The target was a DUF1059 domain-containing protein from the Parcubacteria group.

Target sequence: MDKYSMTCSCGDVVSVDAGSQEEAVSKMKEMWTTEMIAQHFAEKHPGQEVITKEQCDAMIDQELKKEEAPSTDSGM

Starting nanobody, numbered sequentially along the chain: DVQLQASGGGSVQAGGSLRLSCVASQNILRFLSLGWYRQVPGSQRERVALIHNEVTSRAGSVEGRFTISRDNAKNSIYLQMNNLKPEDSAVYYCRATSYLAYWGQGTQVTVSS

Backbone model:
């Protein structure tokens, strides 16, 4: 299991654990239903036009990234 | 008919930790989403963290410091708050959503510098 995340322009970080990029994308798209998108925009993007499910899914495809382990070298 | 009981608040010095708990009167698996919100007097409630299925989210201001979790056997959700700052002082509310939103009673968190 690896952690996958994306950061919204509002600053919120959204994360999921998955065994692959494909699984992470699937889980994230399942969470972002039309209702959840609307709730998020109402709460975190007041005054902005709510994006469509299609737009949200495209953003997930483009932005969701596996979190890399931070460098552990002694010079951190 | 859904009741949520929030607890675990208190006073702590900056840098400290608290764990908030919220116990539901019904099976939490029936809810679409579960989350924690906070409010200071004179402001609207602010979403702090949300859990929906296996996906979690949290406000950028608490990233790396707060973790939402759930324990289905205890019908509970939690907010682990680490490295607390004075600006985290607020009344914290849990919320559960299906077609209706259900709110817990608030629990006060006070962080002194």
């Amino acid at each position: 299991m690896d952690k996958y995340s994306m950061t919204c322009s509002c600053g919120d970080v959204v994360s999921v654990d998955a065994g692959s990029q494909e699984e992470a994308v699937s889980k994230m798209k399942e969470m972002w239903t039309t209702e959840m998108i609307a709730q998020h925009f109402a709460e975190k993007h007041p005054g902005q036009e709510v994006i469509t499910k299609e737009q949200c899914d495209a953003m997930i495809d483009q932005e969701l990234k596996k979190e890399e382990a931070p460098s552990t070298d002694s010079g951190m | 008919d859904v009741q949520l009981q929030a607890s675990g608040g208190g006073s702590v010095q900056a840098g400290g930790s608290l764990r908030l708990s919220c116990v539901a009167s019904q099976n939490i698996l029936r809810f679409l989403s579960l989350g924690w919100y906070r409010q200071v007097p004179g402001s609207q409630r602010e979403r702090v963290a949300l859990i929906h299925n296996e996906v979690t989210s949290r406000a950028g201001s608490v990233e790396g410091r707060f973790t939402i979790s759930r324990d289905n056997a205890k019908n509970s959700i939690y907010l682990q708050m680490n490295n607390l700052k004075p600006e985290d002082s607020a009344v914290y509310y849990c919320r559960a959503t299906s077609y209706l939103a259900y709110w817990g009673q608030g629990t006060q968190v006070t962080v002194s510098s």

All structures and changes in binding were computed, and none was checked by measurement.

Step 1 gave the binder tyrosine in place of Val55, and it was predicted to bind the target far worse. In CDR2, the valine had rested against the target's Val16, Met28 and Met31, a hydrophobic patch where a strand met a helix. The variant could not be placed reliably, so its contacts were unknown. The ring was probably too large for that space, and the starting design remained the parent sequence.

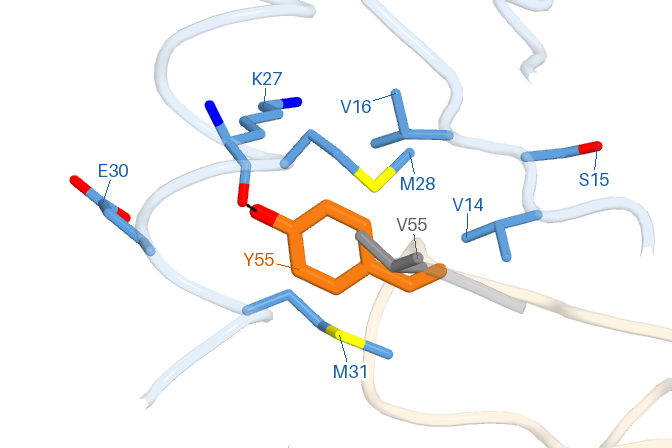
Tyrosine in place of Val55 near target Val16, Met28 and Met31, with the old side chain gray, the new one orange and target residues blue. In every panel, a dashed line is a polar contact in that particular model; the discussion ignores those that don't recur across predictions.

In step 2, with glutamine in place of His52 and lysine in place of Arg58, both in CDR2, predicted binding was far weaker than for the parent sequence. Gln52 kept the histidine's contact with target Met31 and also reached Met36. Lys58 kept the backbone hydrogen bond to target Val13 and still lay near the like-charged Lys3, but lost the arginine's packing on Val13 and hydrogen bond to Ser15. Either edit could have been responsible, and both were dropped.

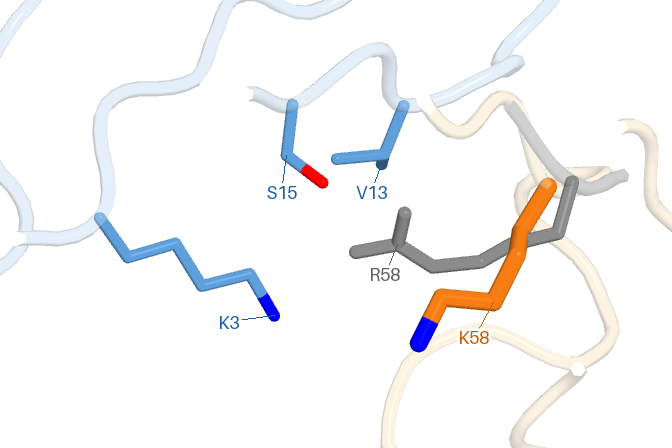
Lysine in place of Arg58, with target Lys3, Val13 and Ser15.

When step 3 put isoleucine in place of Val55, binding was expected to be far poorer. No dependable model of the complex emerged. Isoleucine is hydrophobic and branched like valine and only one carbon larger, which suggested that the space among target Val16, Met28 and Met31 had very little slack. The valine stayed.

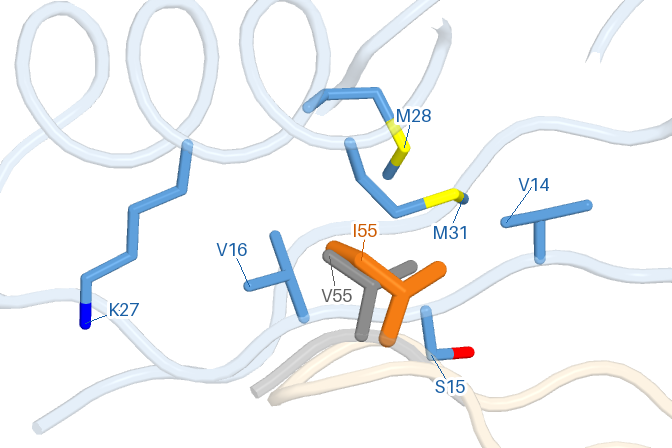
Isoleucine in place of Val55, with target Val16, Met28 and Met31.

The step 4 variant, with leucine in place of Glu54, was compared with the parent sequence, and its modelled binding was judged far worse. This CDR2 glutamate had lain along target Lys27 and formed a salt bridge with it. The variant's position on the target was uncertain, but leucine cannot pair with a charge, so losing the bridge was a plausible cause. Glu54 was retained.

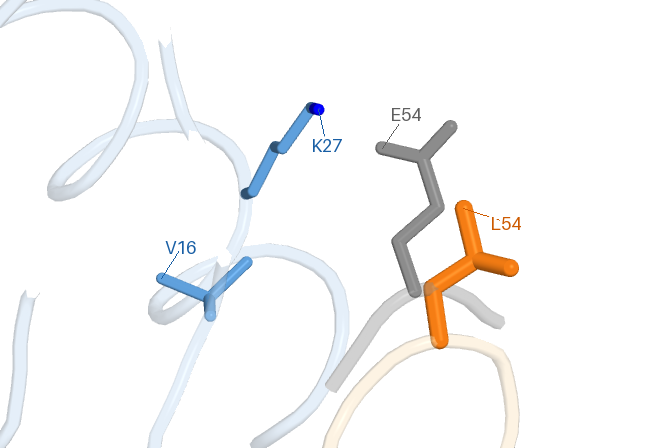
Leucine in place of Glu54, with target Val16 and Lys27.

In step 5, with tyrosine in place of Ser33, predicted affinity increased. The CDR1 serine had made no lasting contact with the target. Tyrosine packed against target Met36 and hydrogen-bonded to Thr33 and the backbone of Met31, so its long ring and polar tip seemed to bridge a gap that serine could not. Elsewhere, binder Leu50 gained contact with Met36 and Val55 with Lys27, and Arg47 made a backbone hydrogen bond to Lys44, although Arg58 stopped packing on Val13. This variant became the parent sequence.

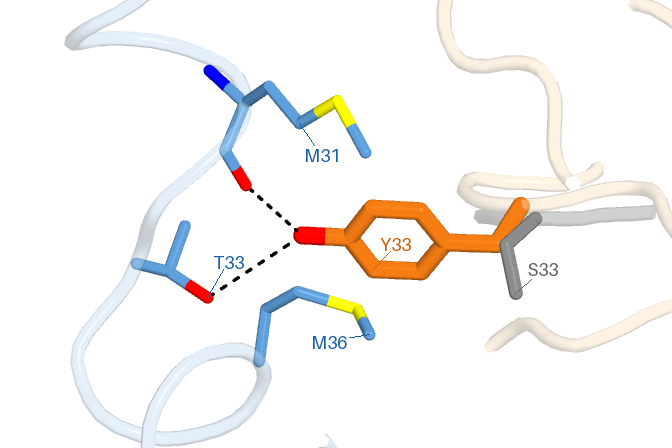
Tyrosine in place of Ser33, with target Met31, Thr33 and Met36.

For the step 6 variant, with tyrosine in place of Arg58 and glutamate in place of Tyr99, computed affinity rose relative to the parent sequence. Tyr58 kept the backbone bond to target Val13, gave up the hydrogen bond to Ser15 and removed a positive charge from beside Lys3. Position 99, in CDR3, had no stable target contact before or after. Binder Tyr33 also settled against Met31, and framework Tyr37 gained a hydrogen bond to Gln39. Less repulsion may have helped, but neither edit was tested alone. Both were carried forward.

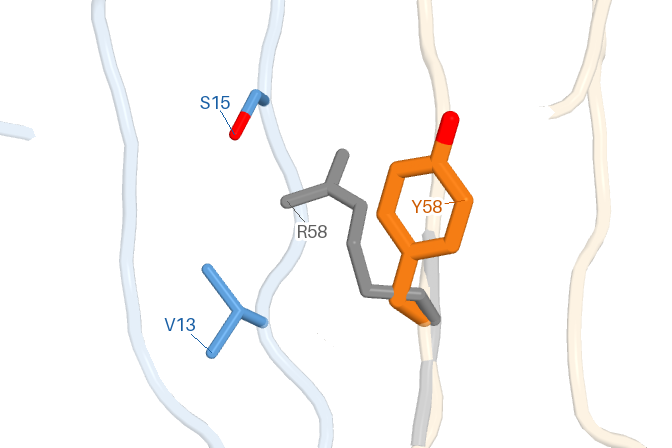
Tyrosine in place of Arg58, with target Val13 and Ser15.

Given phenylalanine in place of Asn53 and asparagine in place of Thr56 in step 7, the binder was predicted to bind far worse. In CDR2, Asn53 had only grazed target Glu30, and the phenylalanine found no steady partner. Asn56 preserved the backbone bond to target Ser15, while binder Tyr33 lost its packing on Met31. These small shifts did not explain so large a fall, though threonine generally suits a strand better than asparagine does. Neither edit was kept.

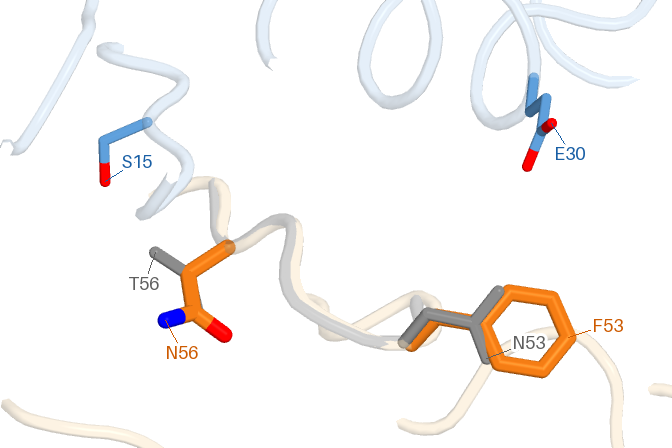
Asparagine in place of Thr56 and phenylalanine in place of Asn53, with target Ser15 and Glu30.

Following step 8, which put phenylalanine in place of Leu50 and serine in place of Val55, the target was expected to be bound far less well than by the parent sequence. Phe50, in CDR2, added target Trp32 to the leucine's contacts with Met31 and Met36. Ser55 still touched Val16 and Met31 but no longer reached Lys27 or Met28. A small polar residue may have underfilled this hydrophobic site, or the new ring may have crowded its neighbours. The pair was discarded.

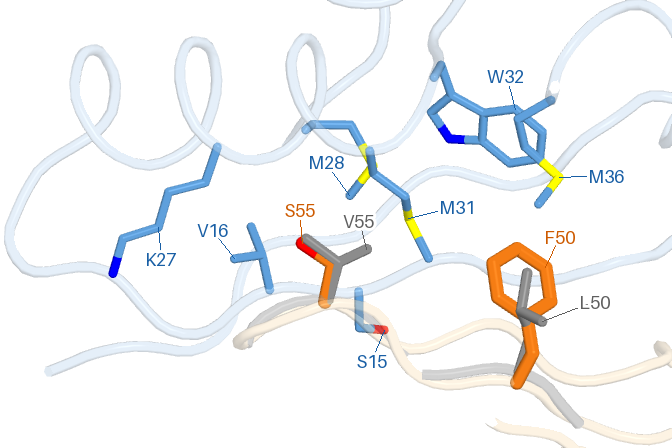
Serine in place of Val55 and phenylalanine in place of Leu50, with target Val16, Lys27, Met28, Met31, Trp32 and Met36.

Step 9 put isoleucine in place of Val55 again, now in the updated parent sequence, and predicted binding was far poorer. This time the complex could be modelled. Ile55 touched target Val16, Met28 and Met31 but lost Lys27. Binder Glu54 also stopped packing on Lys27, and Tyr33 lost its packing on Met31 and hydrogen bond to Thr33. The extra carbon appeared to nudge neighbouring residues out of position, so valine was kept.

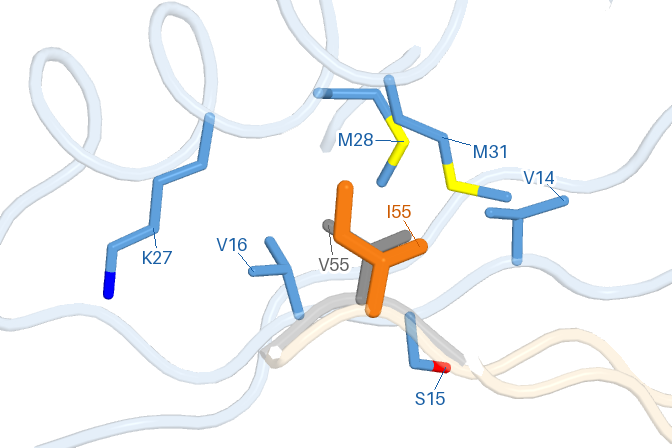
Isoleucine in place of Val55, with target Val16, Lys27, Met28 and Met31.

In step 10, a variant with valine in place of Tyr33 and isoleucine in place of Leu50 was set against the parent sequence, and its computed binding was judged far worse. Val33 still touched target Met36 but lost the packing on Met31 and the tyrosine's hydrogen bonds. Ile50 lost hold of both Met31 and Met36. Binder Arg47 also gave up its bond to Lys44, and Val55 its contact with Lys27. Both new side chains branch close to the backbone and probably lacked the reach needed here. Both edits were dropped.

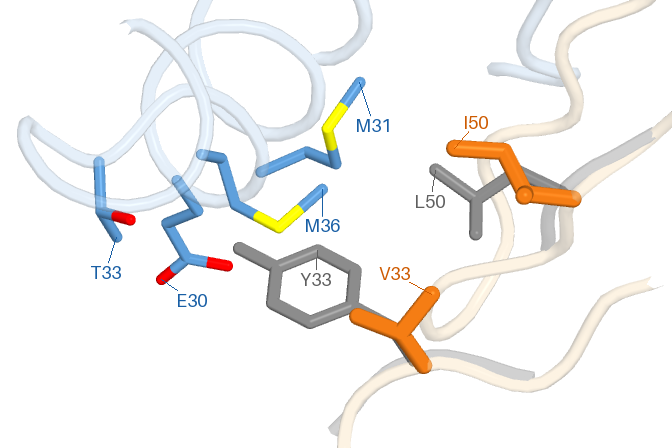
Valine in place of Tyr33 and isoleucine in place of Leu50, with target Met31, Thr33 and Met36.

With serine in place of His52 in step 11, predicted affinity decreased. Serine still touched target Met31, and binder Arg47 gained packing on Lys44. However, binder Leu50 lost contact with Met31, Val55 with Lys27, and Tyr37 its hydrogen bond to Gln39. The histidine ring may therefore have supported the surrounding interface, and it was retained.

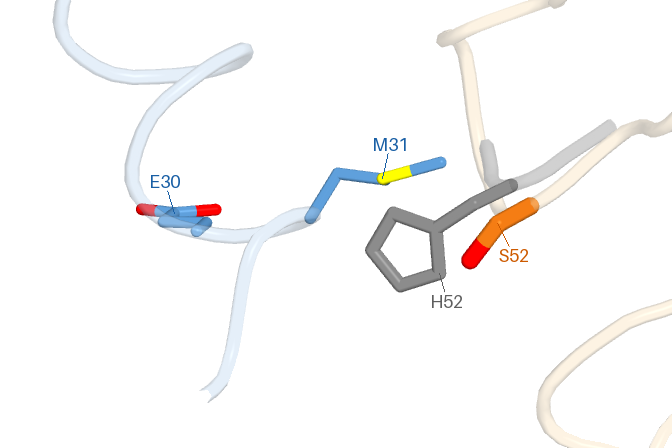
Serine in place of His52, with target Glu30 and Met31.

For the step 12 variant, with tyrosine in place of Ser57 and arginine in place of Tyr58, modelled affinity stayed about level with the parent sequence. Ser57, in CDR2, had touched only target Val14, whereas tyrosine also packed on Asp12 and Trp32 and hydrogen-bonded to Asp12. Arg58 packed on Val13 and bonded to Ser15, but brought back the charge near Lys3. In the binder's framework, Arg47 gained a hydrogen bond to Gln39 and Gly60 one to Asp12, while Tyr37 let go of Glu43 and Arg47 lost its salt bridge to Asp12. Gains and losses seemed to cancel, and the parent sequence stood.

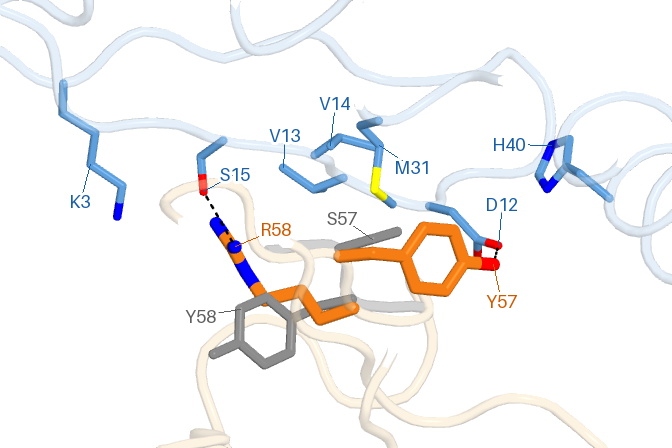
Tyrosine in place of Ser57 and arginine in place of Tyr58, with target Lys3, Asp12, Val13, Val14 and Ser15.

Step 13 gave the binder aspartate in place of Thr56 and arginine in place of Tyr58, and it was expected to bind far worse. The old residues had paired backbone to backbone with target Ser15 and Val13, but the variant had no trustworthy placement. Because Arg58 had been tolerated in other designs, suspicion fell on aspartate, which, like asparagine, tends to disfavor strands. That edit was not isolated, and both were set aside.

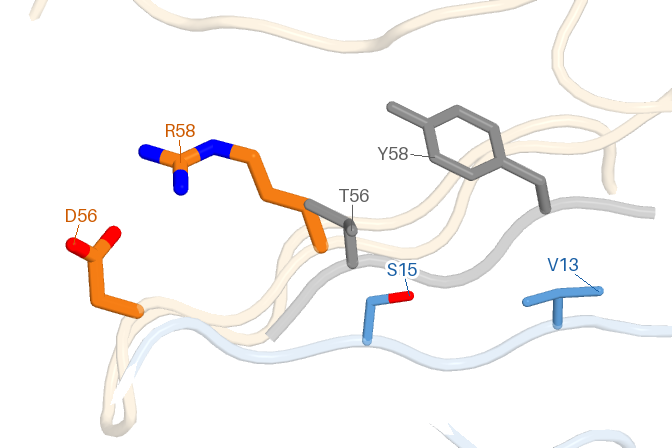
Arginine in place of Tyr58 and aspartate in place of Thr56, laid onto the earlier design's pose, with target Val13 and Ser15.

Following step 14, with arginine in place of Tyr33, the target was predicted to be bound less well than by the parent sequence. Arginine kept the contact with target Met36 and hydrogen-bonded to Gln39, but lost the tyrosine's links to Met31 and Thr33. Binder His52 picked up Met36, while Leu50 lost both methionines and Tyr37 lost its bond to Gln39. Length alone apparently could not replace a rigid ring with a well-placed hydroxyl, and Tyr33 stayed.

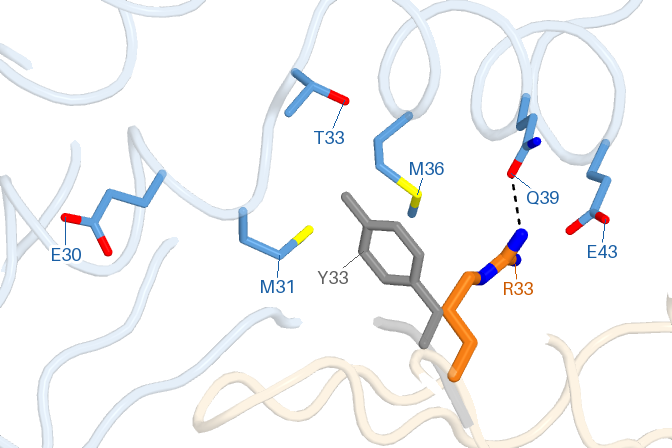
Arginine in place of Tyr33, with target Met31, Thr33, Met36 and Gln39.

When step 15 put asparagine in place of Ser57 and isoleucine in place of Arg95, computed binding was far poorer. Asn57 touched target Asp12 as well as Val14. Arg95, in CDR3, only brushed Gln39 in the parent sequence, though it had formed a salt bridge with Glu43 in the starting design, and isoleucine made no consistent contact. Binder Tyr33 and Leu50 both came away from Met31. Losing a positive charge near Glu43 may have mattered, but the effects could not be separated. Neither edit was adopted.

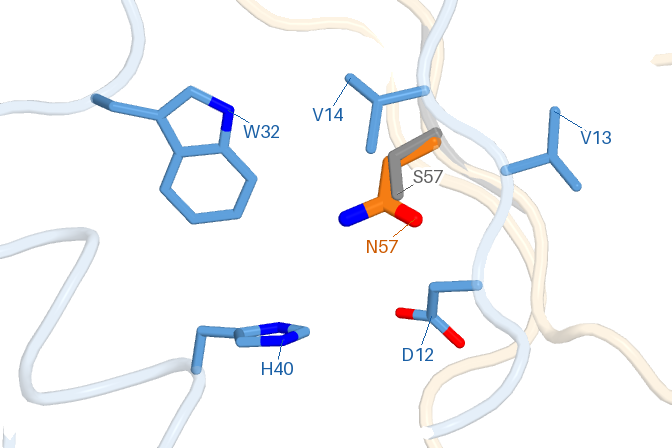
Asparagine in place of Ser57, with target Asp12 and Val14.

The step 16 variant, with methionine in place of Ser57, was compared with the parent sequence, and its predicted binding was judged better. Methionine kept the contact with target Val14 and extended to Asp12, Met31 and Trp32, although binder Leu50 lost Met31. The flexible, nonpolar chain seemed to fill space between the target's strand and helix that serine had left open. Unlike the variant with tyrosine here, this one preserved the framework's links to Asp12 and Glu43. The edit was kept.

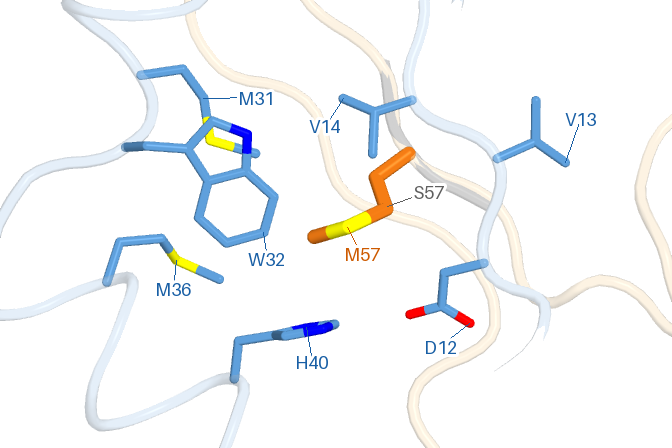
Methionine in place of Ser57, with target Asp12, Val14, Met31 and Trp32.

That variant was the best overall, carrying Tyr33, Met57, Tyr58 and Glu99. It had a confidently modelled interface and was predicted to bind far better than the starting design.

Final sequence: DVQLQASGGGSVQAGGSLRLSCVASQNILRFLYLGWYRQVPGSQRERVALIHNEVTMYAGSVEGRFTISRDNAKNSIYLQMNNLKPEDSAVYYCRATSELAYWGQGTQVTVSS

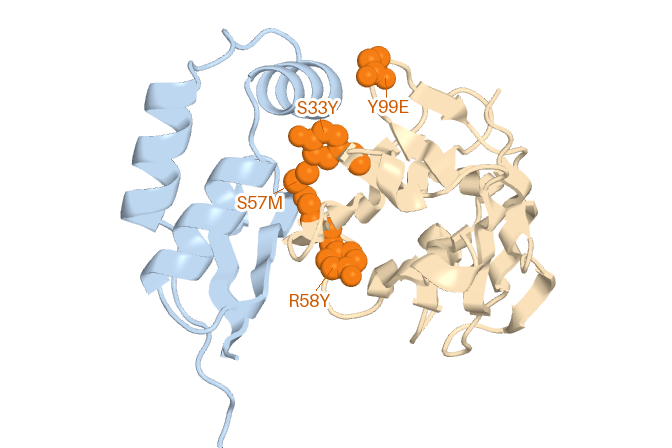
The final complex, with the target pale blue, the binder pale orange and side chains that differ from the start as orange spheres.

The predictions favored a binder that paired with the target's strand while filling the hydrophobic surface beside it. The backbones of binder Thr56, Tyr58 and Gly60 bonded to target Ser15, Val13 and Gly11. The surface around target Met31 and Met36 was best met by valine at binder position 55, a long, flexible nonpolar chain at 57 and a hydrogen-bonding aromatic ring at 33, supported by Leu50 and His52. Around this core, binder Glu54 paired with target Lys27, Arg47 with Asp12 and Glu43, and Arg95 with Glu43, while Tyr37 hydrogen-bonded to Gln39 and Glu43. Of those polar residues, only Glu54 was edited alone.

The predictions disfavored enlarging Val55, removing the charge at 54, shrinking His52 and replacing Tyr33 with arginine. Paired edits also cautioned, less firmly, against serine at 55, valine at 33, asparagine or aspartate at 56, and replacing Leu50 or Arg95. New contacts tended to help only when the rest of the interface stayed largely in place.